# Mutating a nanobody against a DUF6129 family protein

Target, a DUF6129 family protein from Aeromonadaceae: MAAISENLLVQIAAAVAKNGFDKAGRSTVQQQFPDIKLTYCLLDEMGPKEPFREYDGFSLFLVGNSDHCLSLTNILNEATGVVLAEE

Starting nanobody, numbered sequentially along the chain: QVQLQESGGGLVQPGGSLRLSCSASGSTSNIFVMGWYRQALGKQRELVANINRFSLTDYIDSVKGRFTISRDNAKNMVYLQMNSLKPEDTAVYFCNAKARVGSGSRDSEDYWGQGTQVTVSS

All structures and mutational effects described here were computed, and none was measured.

## Design 1

The binder mutations were D58->N in CDR2 and R106->Q in CDR3. D58 had touched target P48 and paired with K49, while R106 had contacted target L42, E86 and the E87 backbone. The predicted hold was looser than that of the template, the best design so far, and the starting sequence stayed in that role. The pose shifted, N58 had no stable partner, and Q106 kept only L42. Removing two salt bridges was the likely cost.

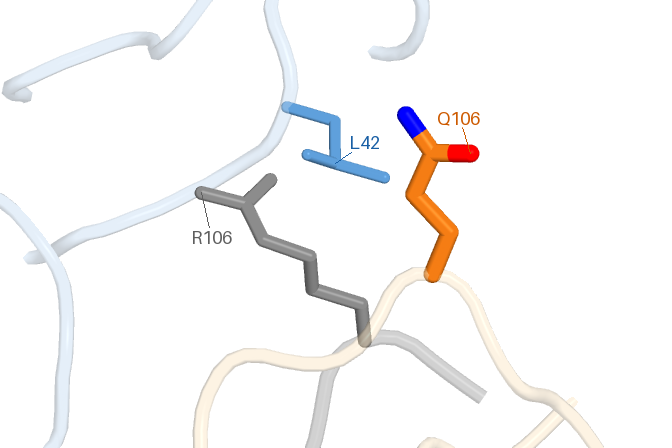
R106->Q near target L42, with the earlier binder overlaid on the new pose, the old side chain gray, the new one orange and the target blue. In every panel, a dashed line is a polar contact in that particular model; the text counts only contacts that most of the models share.

## Design 2

This design combined F54->V, D58->L and R100->Y. F54 had lain against target T39, C41 and L70, D58 had paired with K49, and R100 had touched L42 and formed salt bridges with D44 and E45. Relative to the template, the predicted association weakened greatly. No reliable pose emerged, perhaps because both packing and charge pairing had been reduced.

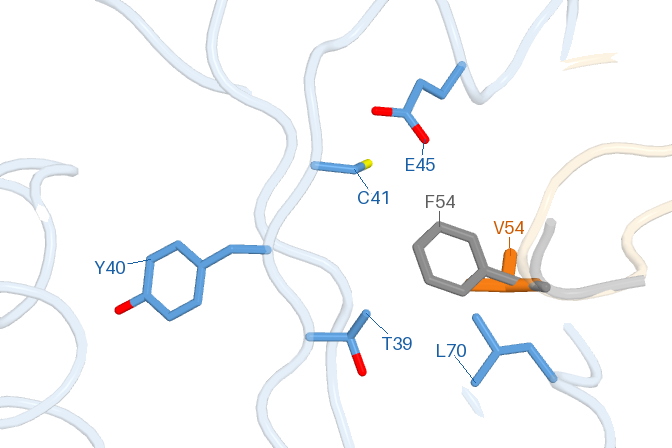
F54->V overlaid on the template pose, near target T39, C41 and L70.

## Design 3

L56->F came with S105->V. L56 had rested on target M46, L70 and L72, and S105 had grazed L42. The pair was predicted to be unfavorable and was dropped. Both new side chains kept the old partners, but binder D58 lost its salt bridge to target K49. The added bulk apparently gained too little to compensate.

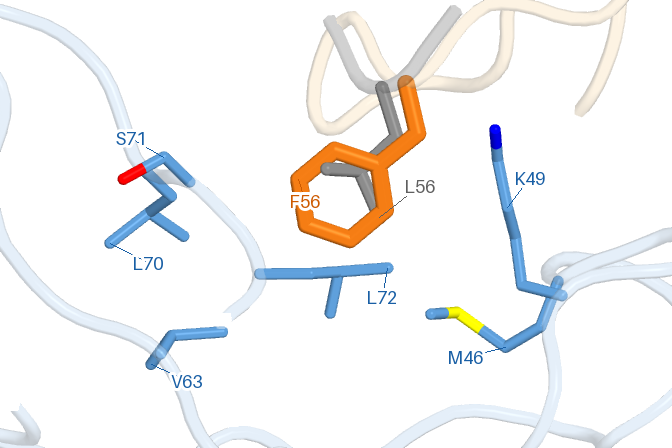
L56->F among target M46, L70 and L72.

## Design 4

The mutations were V33->R in CDR1, N52->H and R106->K. V33 had brushed target E45, N52 had hydrogen-bonded to its backbone, and R106 had paired with E86. Modeling suggested that the binder roughly retained its affinity, and the template stayed. R33 and H52 both bonded to the E45 backbone, and H52 also reached target K49, but K106 touched only L42. Gains and losses may have canceled.

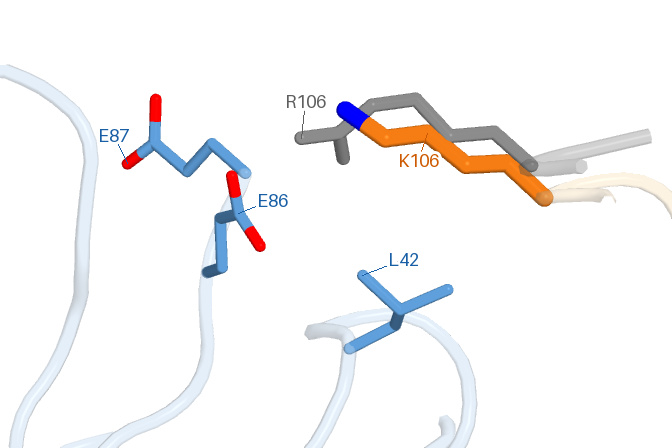
R106->K near target L42, E86 and E87.

## Design 5

F32->R was paired with R100->Y. Both original residues had met target D44 and E45, F32 through packing and R100 through salt bridges. The predicted hold became looser, and the pair was discarded. The complex could not be modeled confidently. Moving the positive charge to position 32 apparently did not replace the original arrangement.

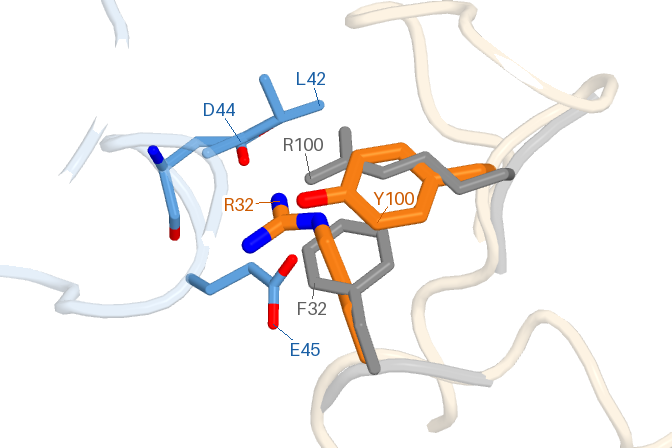
R100->Y and F32->R overlaid on the template pose, beside target L42, D44 and E45.

## Design 6

Here F32->Y accompanied R53->M. F32 had leaned on target D44 and E45, and R53 had formed a salt bridge with E45. The predicted association was much weaker than the template's. Without a dependable pose, the effects of the added hydroxyl and the lost charge could not be separated.

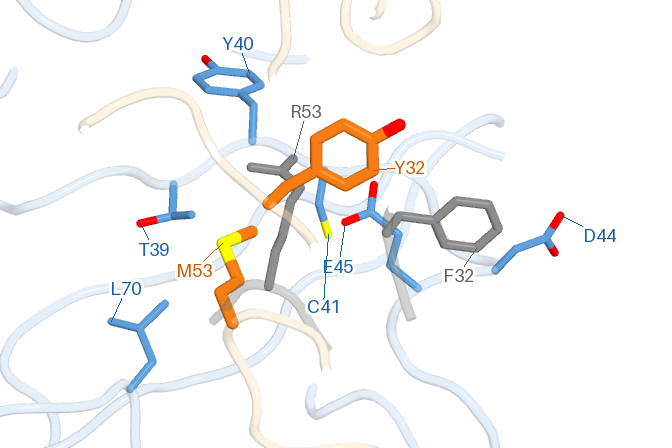
R53->M and F32->Y near target D44, E45 and L70.

## Design 7

L56->T and R100->Y changed the residue lying on target M46, L70 and L72 and the one pairing with D44 and E45. The prediction was strongly unfavorable, so neither was kept. The binder's placement was uncertain. Threonine offers less nonpolar surface than leucine, and tyrosine cannot form salt bridges as arginine does, so either could have contributed.

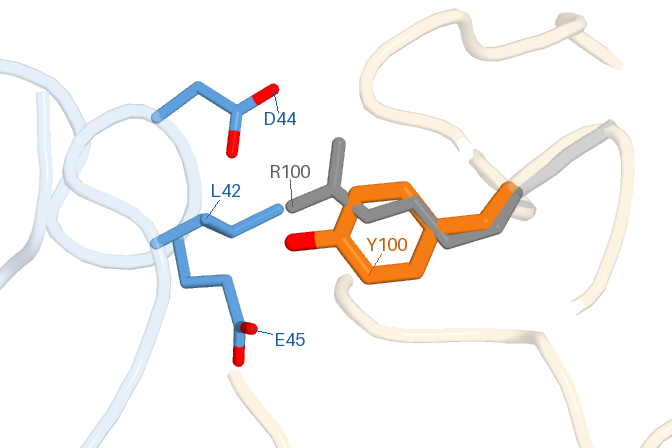
R100->Y overlaid on the template pose, beside target L42, D44 and E45.

## Design 8

F32->V, N52->H and R53->I altered three neighbors of target E45, which had supplied packing, a hydrogen bond and a salt bridge, respectively. Modeling suggested a large loss of affinity, and the template stood. No trustworthy pose resulted. Since H52 had been tolerated in design 4, suspicion fell mainly on the other two mutations.

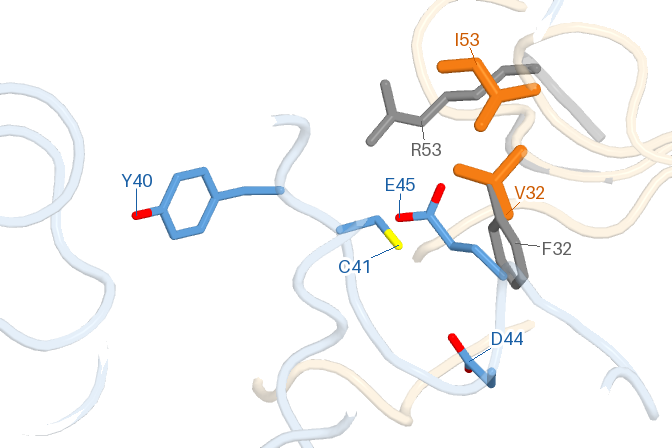
R53->I and F32->V overlaid on the template pose, near target D44 and E45.

## Design 9

L56->F returned, now with D58->W. L56 had contacted target M46, L70 and L72, and D58 had met P48 and K49. The predicted hold was tighter, making this the new template. F56 additionally reached target V63, S71 and V83, while W58 lay against P48 and K49. Binder V33 and framework L47 also settled onto target E45 and P48, respectively. Because F56 had not helped in design 3, tryptophan was the likelier cause, its broad ring suiting proline and the nonpolar stem of lysine.

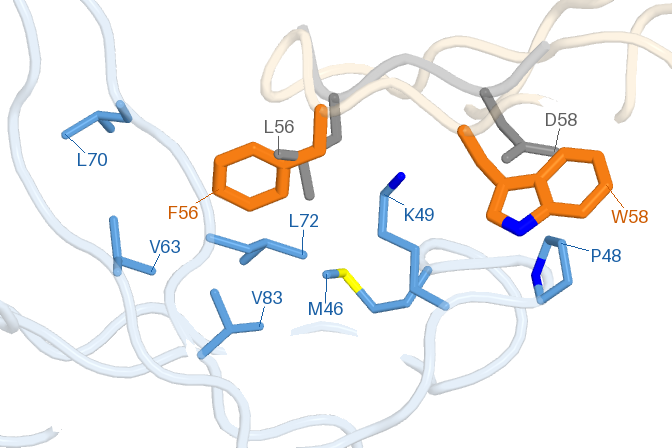
L56->F and D58->W near target M46, P48, K49, L70 and L72.

## Design 10

S55->G was combined with the reversion F56->L. S55 had lacked a stable partner, whereas F56 had covered the hydrophobic patch around target M46, L70 and L72. The predicted association strengthened relative to the template, and both mutations were carried forward. L56 still covered the heart of that patch, and G55 only skimmed target L70. The contacts did not explain the gain, although glycine may have eased the CDR2 turn.

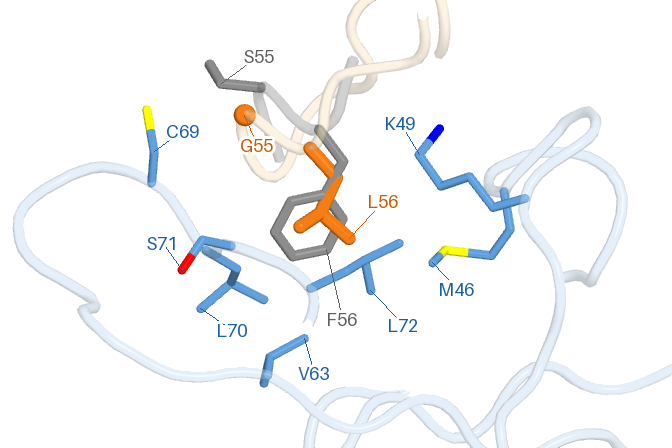
F56->L and S55->G near target M46, L70 and L72.

## Design 11

The mutations were R53->M, F54->L and E109->V. R53 had paired with target E45, F54 had touched T39, C41 and L70, and E109 in CDR3 had made no lasting contact. The combination was predicted to be favorable and became the template. L54 fitted against target T39 and V83, while M53 and V109 had no regular partners. Leucine may have suited this site better, but no mutation was isolated. The R53 salt bridge was dispensable here, which pointed toward F32->Y as the problem in design 6.

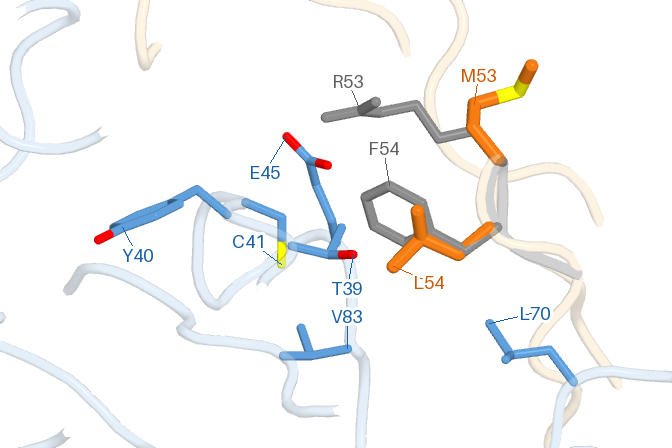
F54->L and R53->M near target T39, E45 and V83.

## Design 12

G55->R, T57->I and S105->R replaced residues that had only lightly touched target L70, K49 and L42, respectively. Modeling suggested that the binder lost much of its affinity, and all three were dropped. R55 and I57 remained peripheral. R105 paired with target E86 but came close to the positive R26, and binder R100 lost contact with L42. Repulsion, crowding or the loss of glycine may have outweighed the new salt bridge.

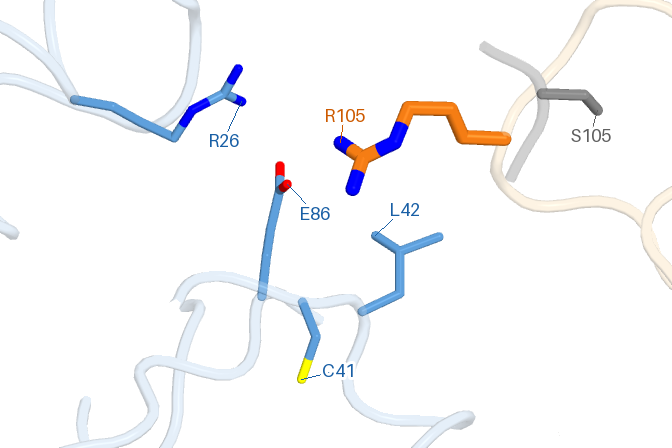
S105->R among target R26, L42 and E86.

## Design 13

This design carried L54->F, S105->I and S108->P. L54 had rested on target T39 and V83, while S105 and S108 had grazed L42 and D44, respectively. The predicted hold was far looser, so the template stayed. In a shifted pose, F54 met target M46, V63, L72 and V83, I105 spread from F21 to E86, and P108 touched L42. Binder F32 and L47 lost target D44 and P48, suggesting that the new packing displaced better contacts.

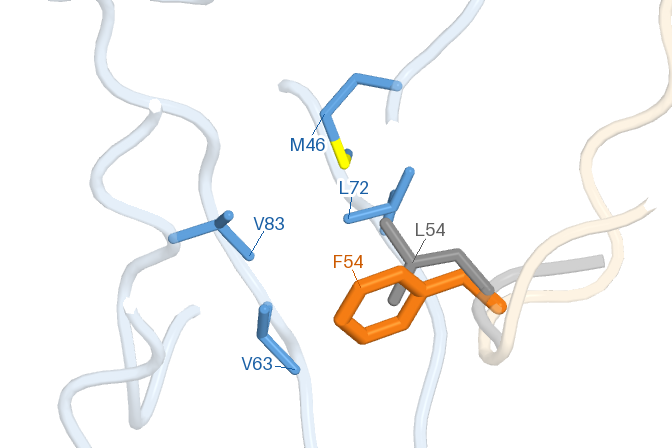
L54->F near target M46, V63, L72 and V83, with the earlier binder overlaid on the new pose.

## Design 14

F32->Y, L54->Y and R100->H were introduced together. F32 and R100 had engaged target D44 and E45, and L54 had contacted T39 and V83. Relative to the template, the predicted association weakened sharply. The pose was unreliable, leaving the cause open, though a mostly neutral histidine would be a poor substitute for arginine beside two acids.

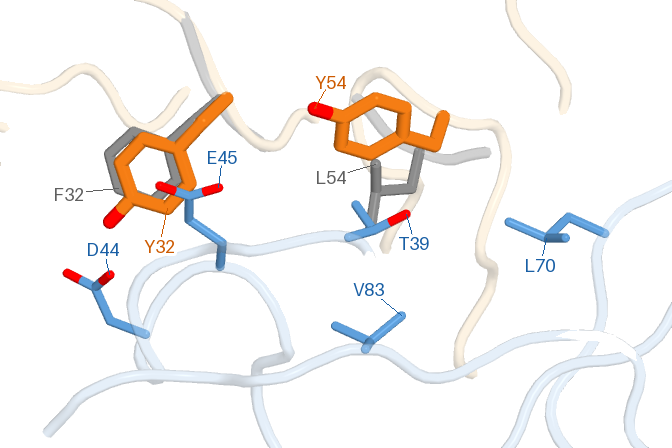
L54->Y and F32->Y overlaid on the template pose, near target T39, D44, E45 and V83.

## Design 15

N50->R in CDR2 accompanied R106->N. N50 had brushed target P48 and K49, and R106 had contacted L42, E86 and E87. The pair was predicted to be highly unfavorable and was set aside. No convincing complex formed in the model. R50 might have repelled target K49, while asparagine lacked arginine's reach and charge.

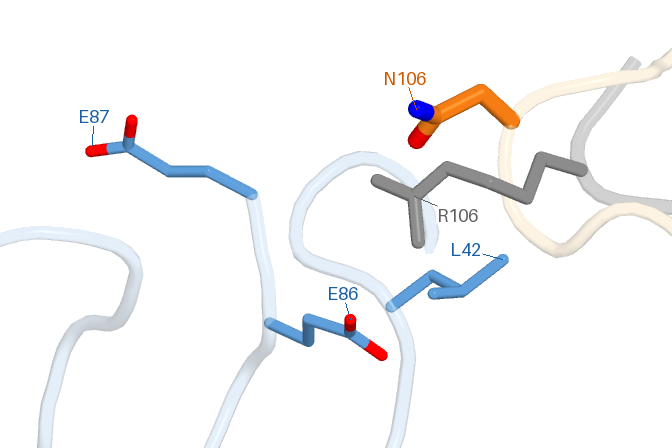
R106->N overlaid on the template pose, near target L42, E86 and E87.

## Design 16

The mutations were V33->A, W58->D and S103->P. V33 had touched target E45, W58 had covered P48 and K49, and S103 had lacked a steady partner. Modeling suggested a large drop in affinity, and the template was kept. D58 restored the K49 salt bridge, but A33 lost E45, binder L47 left target P48, and P103 made no stable contact. This fitted a preference for tryptophan at 58, although the other mutations could have shared responsibility.

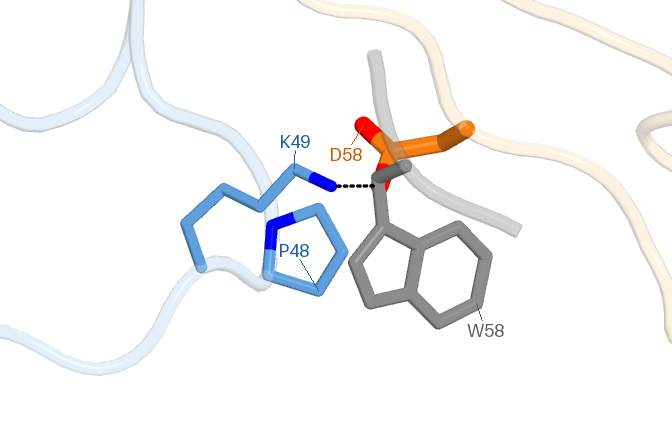
W58->D beside target P48 and K49.

## What the predictions favor

The best overall was design 11, predicted to bind far better than the start, with a confidently modeled interface: QVQLQESGGGLVQPGGSLRLSCSASGSTSNIFVMGWYRQALGKQRELVANINMLGLTWYIDSVKGRFTISRDNAKNMVYLQMNSLKPEDTAVYFCNAKARVGSGSRDSVDYWGQGTQVTVSS

It carried R53->M, F54->L, S55->G, D58->W and E109->V.

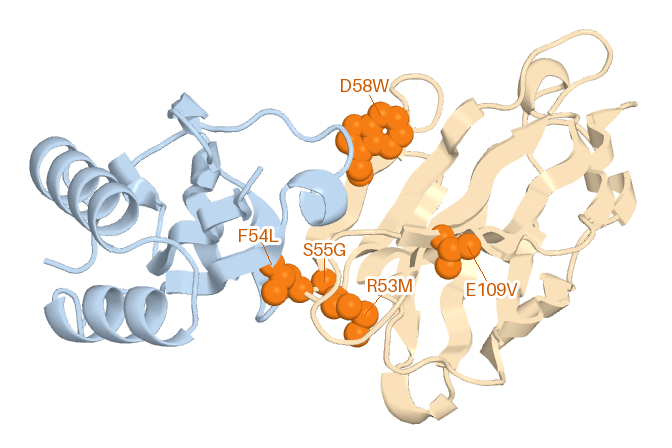
The final complex, with the target pale blue, the binder pale orange and side chains differing from the start as orange spheres.

The predictions favored nonpolar packing from CDR2: binder L54 on target T39 and V83, L56 on the patch around M46, V63, L70 and L72, and a large aromatic at 58, supported by L47, on P48 and K49. Glycine at 55 accompanied this arrangement.

At target D44 and E45, they favored keeping binder F32 for packing and R100 for charge pairing, with V33 and the N52 hydrogen bond alongside. Binder R106 supplied a long positive side chain for target E86, though a design that lost this salt bridge with lysine broke about even.

The changes to avoid were replacing F32 or R100 and enlarging S105. Every design that did so had weaker predicted binding, although each also carried other mutations.